Designing a nanobody against a Bowmanella DUF3019 protein

The target is a DUF3019 domain-containing protein from Bowmanella, and the sequence used here may be just one domain of it. Its site is built mostly from beta strands, which offer nonpolar side chains and accessible backbone, with charged residues and loops alongside. The binder is a 119-residue nanobody.

Target sequence: MLLLGFATNANQAPAQLLVSPDTCVTINKGRTCYTQVSIEWHLPQTGDYCLFLAGLSEPLACWQNRQQGNWQFEFSSSTSTTLLLKQGNEVLLSQEIQVNWVYESQRRKRNWRLF

Starting nanobody: QVKLQESGGGLVQPGGSLRLSCASSVPVSSLALIGWYRQAPGKQRELVAGINSSGRANYADSVKGRFTISRDDAKNTVFLQMNSLTTEDTAVYYCNALLEEGGDYDQYWGQGTQVTVSS

Folding the sequences together gives this model.
């Protein structure tokens, strides 16, 4: 029996928070980096969810009675920043948008790939 | 400051199992989220599994049904049981913790542990 159009994805959707790009590059450390960021999220249960940048009290976007969503926004920050997908006060998923720079005032071995 | 120490990585044959551990310097029950990410060569780092302060776990589709995350509050340790491993699971696995203080969130990363699935 083919039921893909009616009940699919609601019970089988993976938990996922996709961020594109996940890295913003600026010229020097400390400068504000700007990039347009696209977000796509999925959770296995329908609910009310909000997307936040850590450190900000206002959500970027909220969805009511959903199990997936997408959003675009202009990211602007001089430091790497955490995205949070929440239900109420409960954090469910997180992702990092890294801020990198071309000219570094101090260099450490092998640190480039973990930022 | 949260320190995270991973262990349990190694070389295993396809179909085998490994158990990763992440010991935390603070109570794991106090973290907003703690879990595992992995990065294979040439790929972006991706979520594997996470467990939040209320014990709710979430898994990436690629590992659901094969991997189980669990939390031992008495030991301040999070475990990742990895079963039915395939070569596509080969990666460096990183523990990551998210600590909430005053409406801000600080991220902490472990050093990473290599998991290699090869015959």
């Amino acid at each position: 029996m083919l039921l893909l159009g009616f009940a699919t994805n609601a019970n089988q959707a993976p938990a996922q928070l996709l961020v594109s790009p996940d890295t913003c590059v600026t010229i020097n450390k400390g400068r504000t980096c700007y990039t347009q960021v696209s977000i796509e999220w999925h959770l296995p249960q329908t609910g009310d969810y909000c997307l936040f940048l850590a450190g900000l009290s206002e959500p970027l976007a909220c969805w009511q009675n959903r199990q997936q969503g997408n959003w675009q926004f202009e990211f602007s920050s001089s430091t790497s920043t955490t995205l949070l997908l929440k239900q109420g006060n409960e954090v469910l998923l997180s992702q990092e948008i890294q801020v990198n720079w071309v000219y570094e005032s101090q260099r450490r071995k092998r640190n480039w790939r973990l930022f | 400051q949260v320190k995270l120490q991973e262990s349990g990585g190694g070389l295993v044959q396809p179909g085998g199992s490994l158990r990763l551990s992440c010991a935390s310097s603070v109570p794991v029950s106090s973290l907003a989220l703690i879990g595992w990410y992995r990065q294979a060569p040439g790929k972006q780092r991706e979520l594997v599994a996470g467990i939040n302060s209320s014990g709710r776990a979430n898994y990436a589709d690629s590992v659901k049904g094969r991997f189980t995350i669990s939390r031992d509050d008495a030991k301040n340790t999070v475990f990742l049981q990895m079963n039915s491993l395939t070569t596509e699971d080969t990666a460096v696995y990183y523990c990551n913790a998210l600590l909430e203080e005053g409406g801000d969130y600080d991220q902490y990363w472990g050093q990473g542990t290599q998991v290699t699935v090869s015959s």

Every structure here, and every gain, loss or tie, is a computational estimate rather than a measurement. Numbering runs sequentially along each chain and follows no antibody scheme, and all replacements are in the nanobody.

At the start, Leu33 in CDR1 rests on target Val91 and Leu93, while framework Tyr37 hydrogen-bonds to target Ser94. From CDR2, Asn52 and Ser54 both bond to target Glu90. In CDR3, Tyr105 lies against target Ala54, Leu84, Lys86 and Val91. Each mutant is made from, and compared with, the best design so far, the incumbent.

1. Against the target, Q107S makes for a far better predicted binder. In CDR3, Gln107 hydrogen-bonds to target Thr82, whereas serine only grazes that residue and target Glu96. Binder Tyr105 also loses its contact with target Ala54. These losses do not explain so large a gain, but the mutant becomes the incumbent.

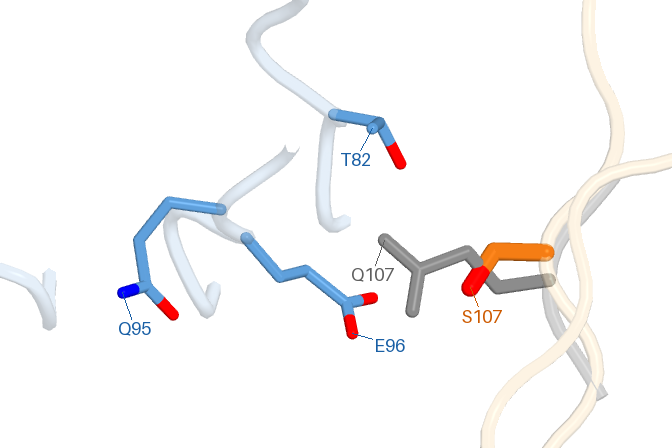
Q107S near target Thr82, Gln95 and Glu96, with the old side chain gray, the new one orange and target residues blue. These views use one predicted model apiece and draw its polar contacts as dashes; the description keeps to bonds found in a majority of the models.

2. Upon S54R, A57I and S107K, the complex is predicted to form less readily. In CDR2, Arg54 leans on target Glu90 without the hydrogen bond serine makes, and position 57 has no lasting contact either way. Binder Lys107 gains a salt bridge to target Glu96, but framework Trp109 loses its bond to that glutamate. The new charge pair may not repay the lost bonds, and none of the three is kept.

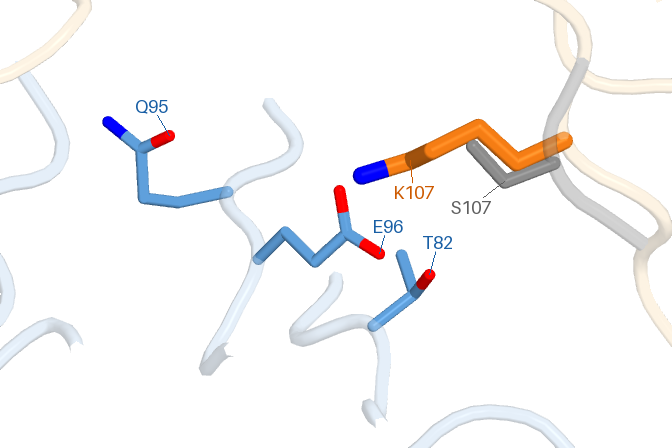
S107K beside target Thr82, Gln95 and Glu96.

3. From what the model says, L98Q likely diminishes binding severely. Leu98 in CDR3 sits against target Thr82, and with glutamine there the nanobody cannot be placed reliably on the target. Since this is a lone replacement, position 98 is responsible, plausibly because a polar amide cannot reproduce the snug fit of a branched hydrocarbon. Leucine stays.

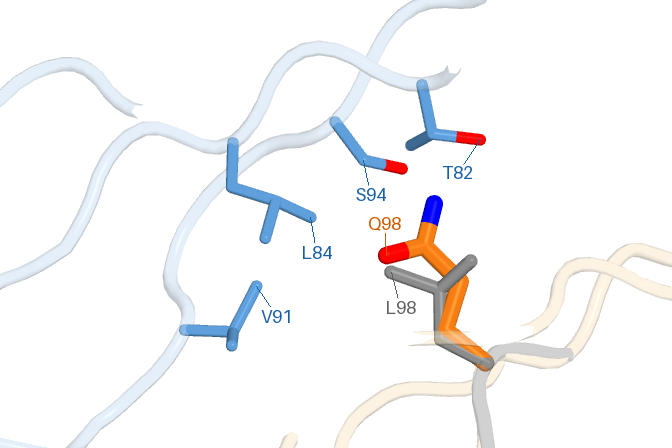
L98Q, laid onto the earlier design's pose, with target Thr82, Leu84, Val91 and Ser94.

4. Following N58T, Y59W, D104E and Y105D, the target is expected to be bound far worse than by the incumbent. Beforehand, CDR2 meets target Ala15 and Leu93 through Asn58, and Ala15 again through the backbone of Tyr59. In CDR3, Asp104 bonds to the backbone of target Gly55, and Tyr105 covers target Leu84 and Val91. The mutant finds no convincing orientation and is dropped. A carboxylate facing that nonpolar pair is one suspect among four changes.

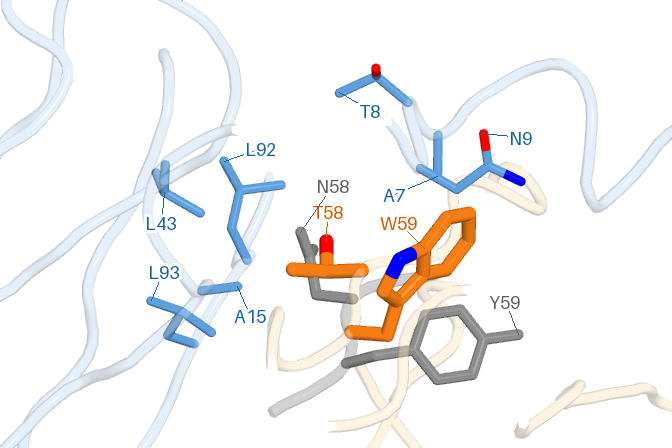
N58T and Y59W, with target residues including Ala15, Leu43, Leu92 and Leu93.

5. The computed affinity conferred by N52I, R56K, Y105W and S107N trails that of the incumbent. The nanobody now docks differently: its Ile52 and Lys56 meet target Tyr103, while its Trp105 and Asn107 lie along target Cys24 to Ile27 and Thr32 to Thr35. Isoleucine cannot make the bonds from binder Asn52 to target Glu90 and the Val91 backbone, which may help release the original pose. The set is not kept.

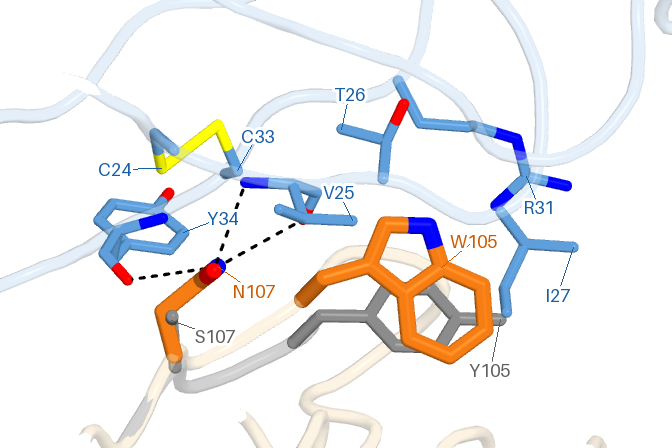
Y105W and S107N, with the old binder laid onto the new pose, near target Cys24 to Ile27, Cys33 and Tyr34.

6. Against the target, Y105L makes for a worse binder in the prediction. The binder's tyrosine covers target Leu84 and Val91 and hydrogen-bonds to target Lys86. Leucine reaches target Ala54 and Leu84 but has no hydroxyl to offer, and binder Asp104 also lets go of target Gly55. Nonpolar bulk alone seems insufficient here, so tyrosine remains.

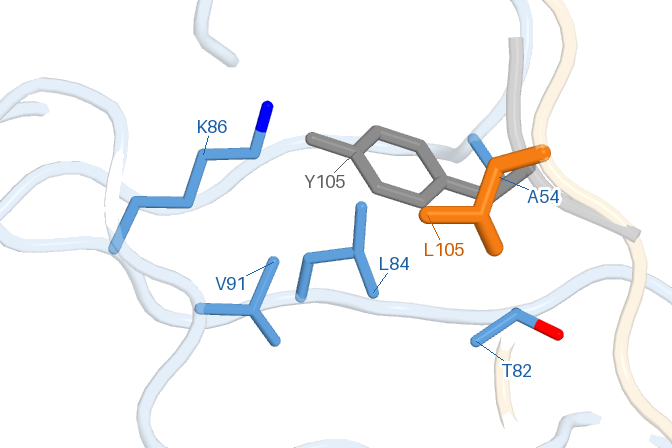
Y105L among target Ala54, Thr82, Leu84, Lys86 and Val91.

7. Upon L33V, Y59W, L98M and D104N, the modelled complex forms far less readily. In the incumbent, Leu33 spans target Val91 to Leu93, Leu98 meets target Thr82, and Tyr59 and Asp104 bond to target backbone. The mutant has no dependable structure to compare and is discarded. Given mutant 3, losing the shape of Leu98 could matter even with a nonpolar substitute, but that change is not isolated.

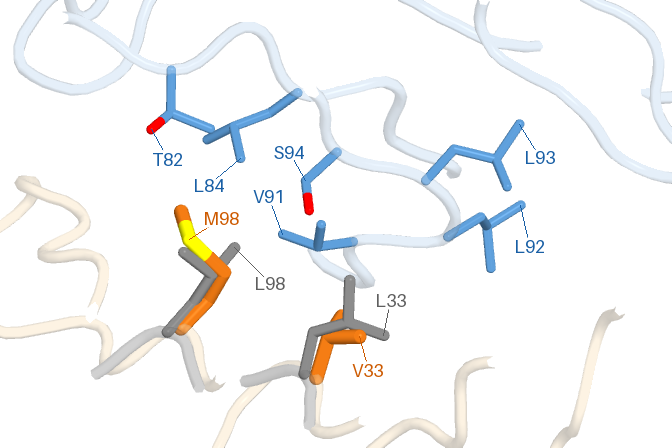
L98M and L33V with target Thr82, Leu84 and Val91 to Ser94.

8. According to the model, the combination of L33I, N58V, N96I and L98D likely weakens binding greatly. No trustworthy pose remains, so the fate of the contacts from binder Leu33 and Asn58 around target Leu93 is unknown; binder Asn96 only brushes target Ser94 to begin with. Aspartate puts a charge where binder Leu98 lies against target Thr82, and stripping water from it is probably costly. The incumbent stands.

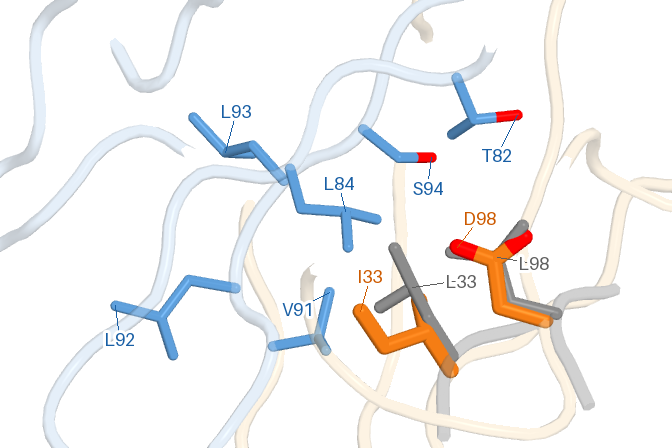
L33I and L98D, laid onto the earlier design's pose, with target Thr82, Leu84 and Val91 to Ser94.

9. Following L33V, S54R, N58Q and N96H, the target is predicted to be bound better than by the incumbent. Binder Gln58, one methylene longer than asparagine, leaves target Ala15, keeps Leu93 and reaches the Ser94 backbone. Binder Arg54 forms a salt bridge with target Glu90, Val33 retains only target Val91, and His96 makes no persistent contact. The pose shifts, so that framework Tyr37 moves from target Ser94 to Glu96 and the backbone of framework Arg45 bonds to target Gln98. No replacement can take sole credit, and all four are carried forward.

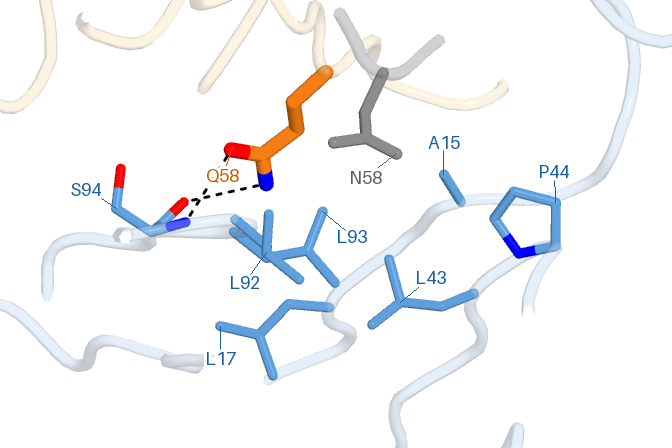
N58Q with target residues including Ala15, Leu92, Leu93 and Ser94.

10. The predicted affinity conferred by R54N, R56F and S107L exceeds that of the incumbent. Both CDR2 arginines give up salt bridges to target Glu90, although Asn54 holds it with a hydrogen bond. Binder Phe56 settles against target Ala15, Leu43, Pro44 and Leu92, while Leu107, like serine, hardly reaches target Thr82. Burying that nonpolar patch may be worth more than the charge pairs, though the changes come together. This mutant is the new incumbent.

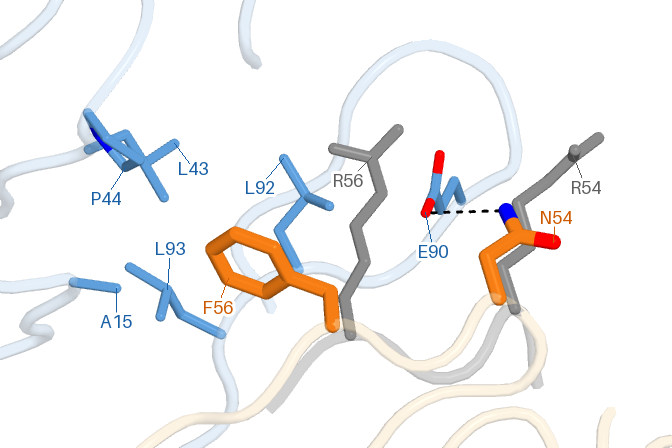
R56F and R54N with target Ala15, Leu43, Pro44, Glu90, Leu92 and Leu93.

11. Against the target, Y105H makes for a poorer modelled binder. Histidine turns to the target's Ala54 and Gly55 loop and bonds to its backbone, abandoning tyrosine's contacts with target Leu84, Val91 and Lys86. Binder Leu98 picks up target Leu84 and binder Glu100 pairs with target Lys86, but apparently these do not make up for the larger ring and its hydroxyl. Tyrosine is retained.

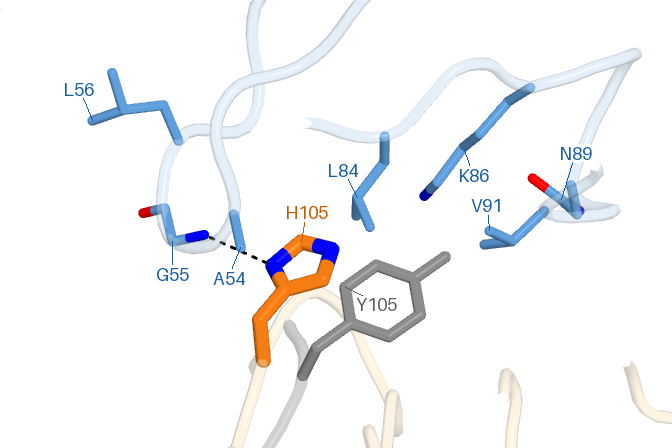
Y105H with target residues including Ala54, Gly55, Leu84, Lys86 and Val91.

12. Upon N54R, Q58N and L107Q, the complex is expected to form much less readily. Binder Arg54 regains a salt bridge to target Glu90, and Gln107 its bond to target Thr82. The shorter Asn58 still touches target Leu93 but misses the Ser94 backbone. That missing bond is a plausible cause, as is the return of the glutamine disfavored in mutant 1. The incumbent is unchanged.

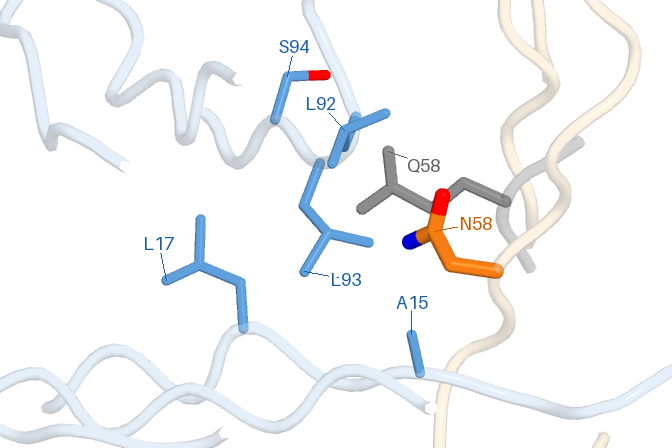
Q58N near target Ala15, Leu17, Leu92, Leu93 and Ser94.

13. From what the model says, F56L likely has little or no effect on binding. Leucine keeps target Ala15 and Leu92 but loses Leu43 and Pro44. Elsewhere, binder Ala32 gains contact with target Val91, and binder Asn54 no longer presses against target Glu90. Covering part of the patch seems to be enough, with no need for an aromatic ring. Without a clear gain, Phe56 stays.

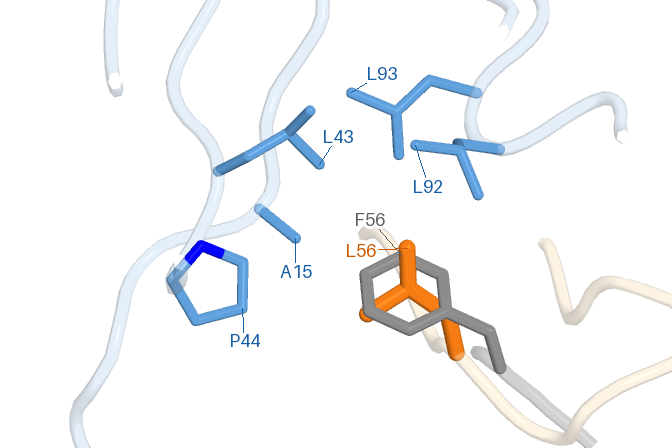
F56L against target Ala15, Leu43, Pro44, Leu92 and Leu93.

14. Following Y105D, the target is predicted to be held far more weakly than by the incumbent. One might expect aspartate to pair with target Lys86, but the mutant has no well-defined placement at all. The likely reason is that it removes the ring covering target Leu84 and Val91 and brings a charge to that greasy surface. This alone could account for mutant 4, and it is rejected.

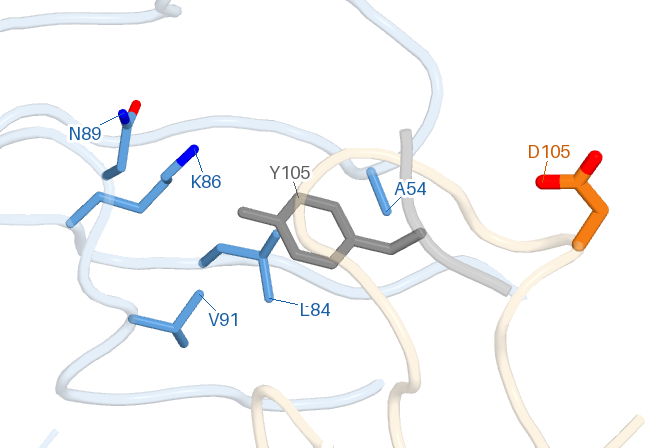
Y105D, laid onto the earlier design's pose, with target Ala54, Leu84, Lys86, Asn89 and Val91.

15. The computed affinity conferred by A32S, N54R, Q58S and D104Q falls far short of the incumbent's. Binder Ser58 touches target Ala15 in place of Leu93 and the Ser94 backbone, and binder Tyr105 loses target Val91. Gln104 lacks even the aspartate's slight contact with target Gly55. There are gains, including binder Ser32 on target Val91 and a salt bridge from Arg54 to target Glu90, but the losses appear to outweigh them. Nothing is carried forward.

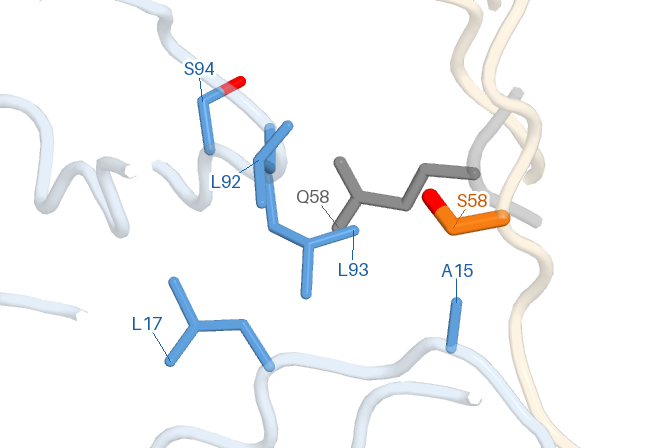
Q58S near target Ala15, Leu17, Leu92, Leu93 and Ser94.

16. Against the target, F56R, Q58L and H96N make for a much worse predicted binder. Binder Arg56 keeps target Leu92 but turns to Gln87 and Glu90. Leu58 takes over much of the nonpolar patch, yet its side chain cannot bond to target Ser94, which binder Asn96 merely skims. The pose shifts, and framework Tyr37 slips from target Glu96 back to Ser94. This suggests that Gln58, perhaps with His96, helps set the incumbent's alignment. The mutant is set aside.

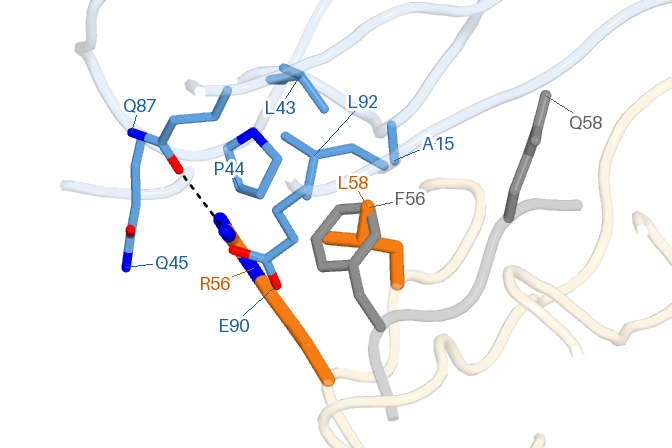
F56R and Q58L with target residues including Ala15, Pro44, Gln87, Glu90 and Leu92.

17. Upon N54S, L98R, D104R and Y105L, the modelled complex forms far less readily. In the incumbent, Asn54 bonds to target Glu90 and Tyr105 to target Lys86, while Leu98 and Asp104 touch the target only lightly. The mutant yields no credible docking and is not kept. Y105L is already unfavorable alone in mutant 6, and an arginine near target Leu84 may add to the harm, but the contributions cannot be separated.

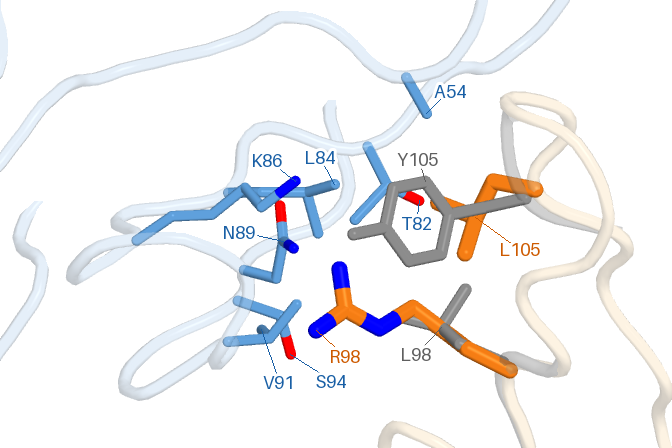
Y105L and L98R, laid onto the earlier design's pose, with target residues including Thr82, Leu84, Lys86 and Val91.

The best design overall is mutant 10, which differs from the start by L33V, S54N, R56F, N58Q, N96H and Q107L. It is predicted to bind far better than the starting nanobody, and its interface is modelled with confidence.

Final nanobody: QVKLQESGGGLVQPGGSLRLSCASSVPVSSLAVIGWYRQAPGKQRELVAGINSNGFAQYADSVKGRFTISRDDAKNTVFLQMNSLTTEDTAVYYCHALLEEGGDYDLYWGQGTQVTVSS

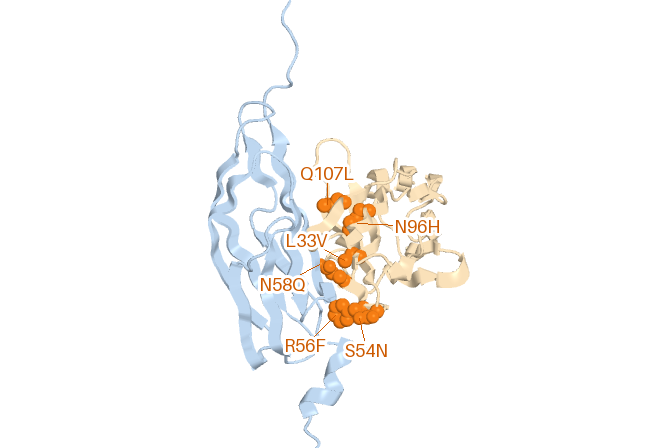
The whole final complex, with the target pale blue, the binder pale orange and the side chains that differ from the start as orange spheres.

The predictions favor a binder that covers two nonpolar patches and hydrogen-bonds along the target strand from Glu90 to Gln98. Binder position 105 wants tyrosine, whose ring covers target Leu84 and Val91 while it bonds to Lys86; leucine, histidine and especially aspartate do worse. Position 56 suits a hydrophobic side chain, phenylalanine or leucine, over target Ala15 and Leu92. Leu98 is best left alone, despite its modest contacts.

Along the strand, the favored design holds target Glu90 with Asn52 and Asn54, the target's Ser94 backbone with Gln58, and target Glu96 with framework Tyr37, Arg45 and Trp109. Every mutant that gives up Gln58 fares far worse, although each has other changes too. Position 107 accepts serine or leucine with hardly any contact. The predictions argue against glutamine there, against polar or charged residues at 98, and against trading established packing or hydrogen bonds for an extra salt bridge.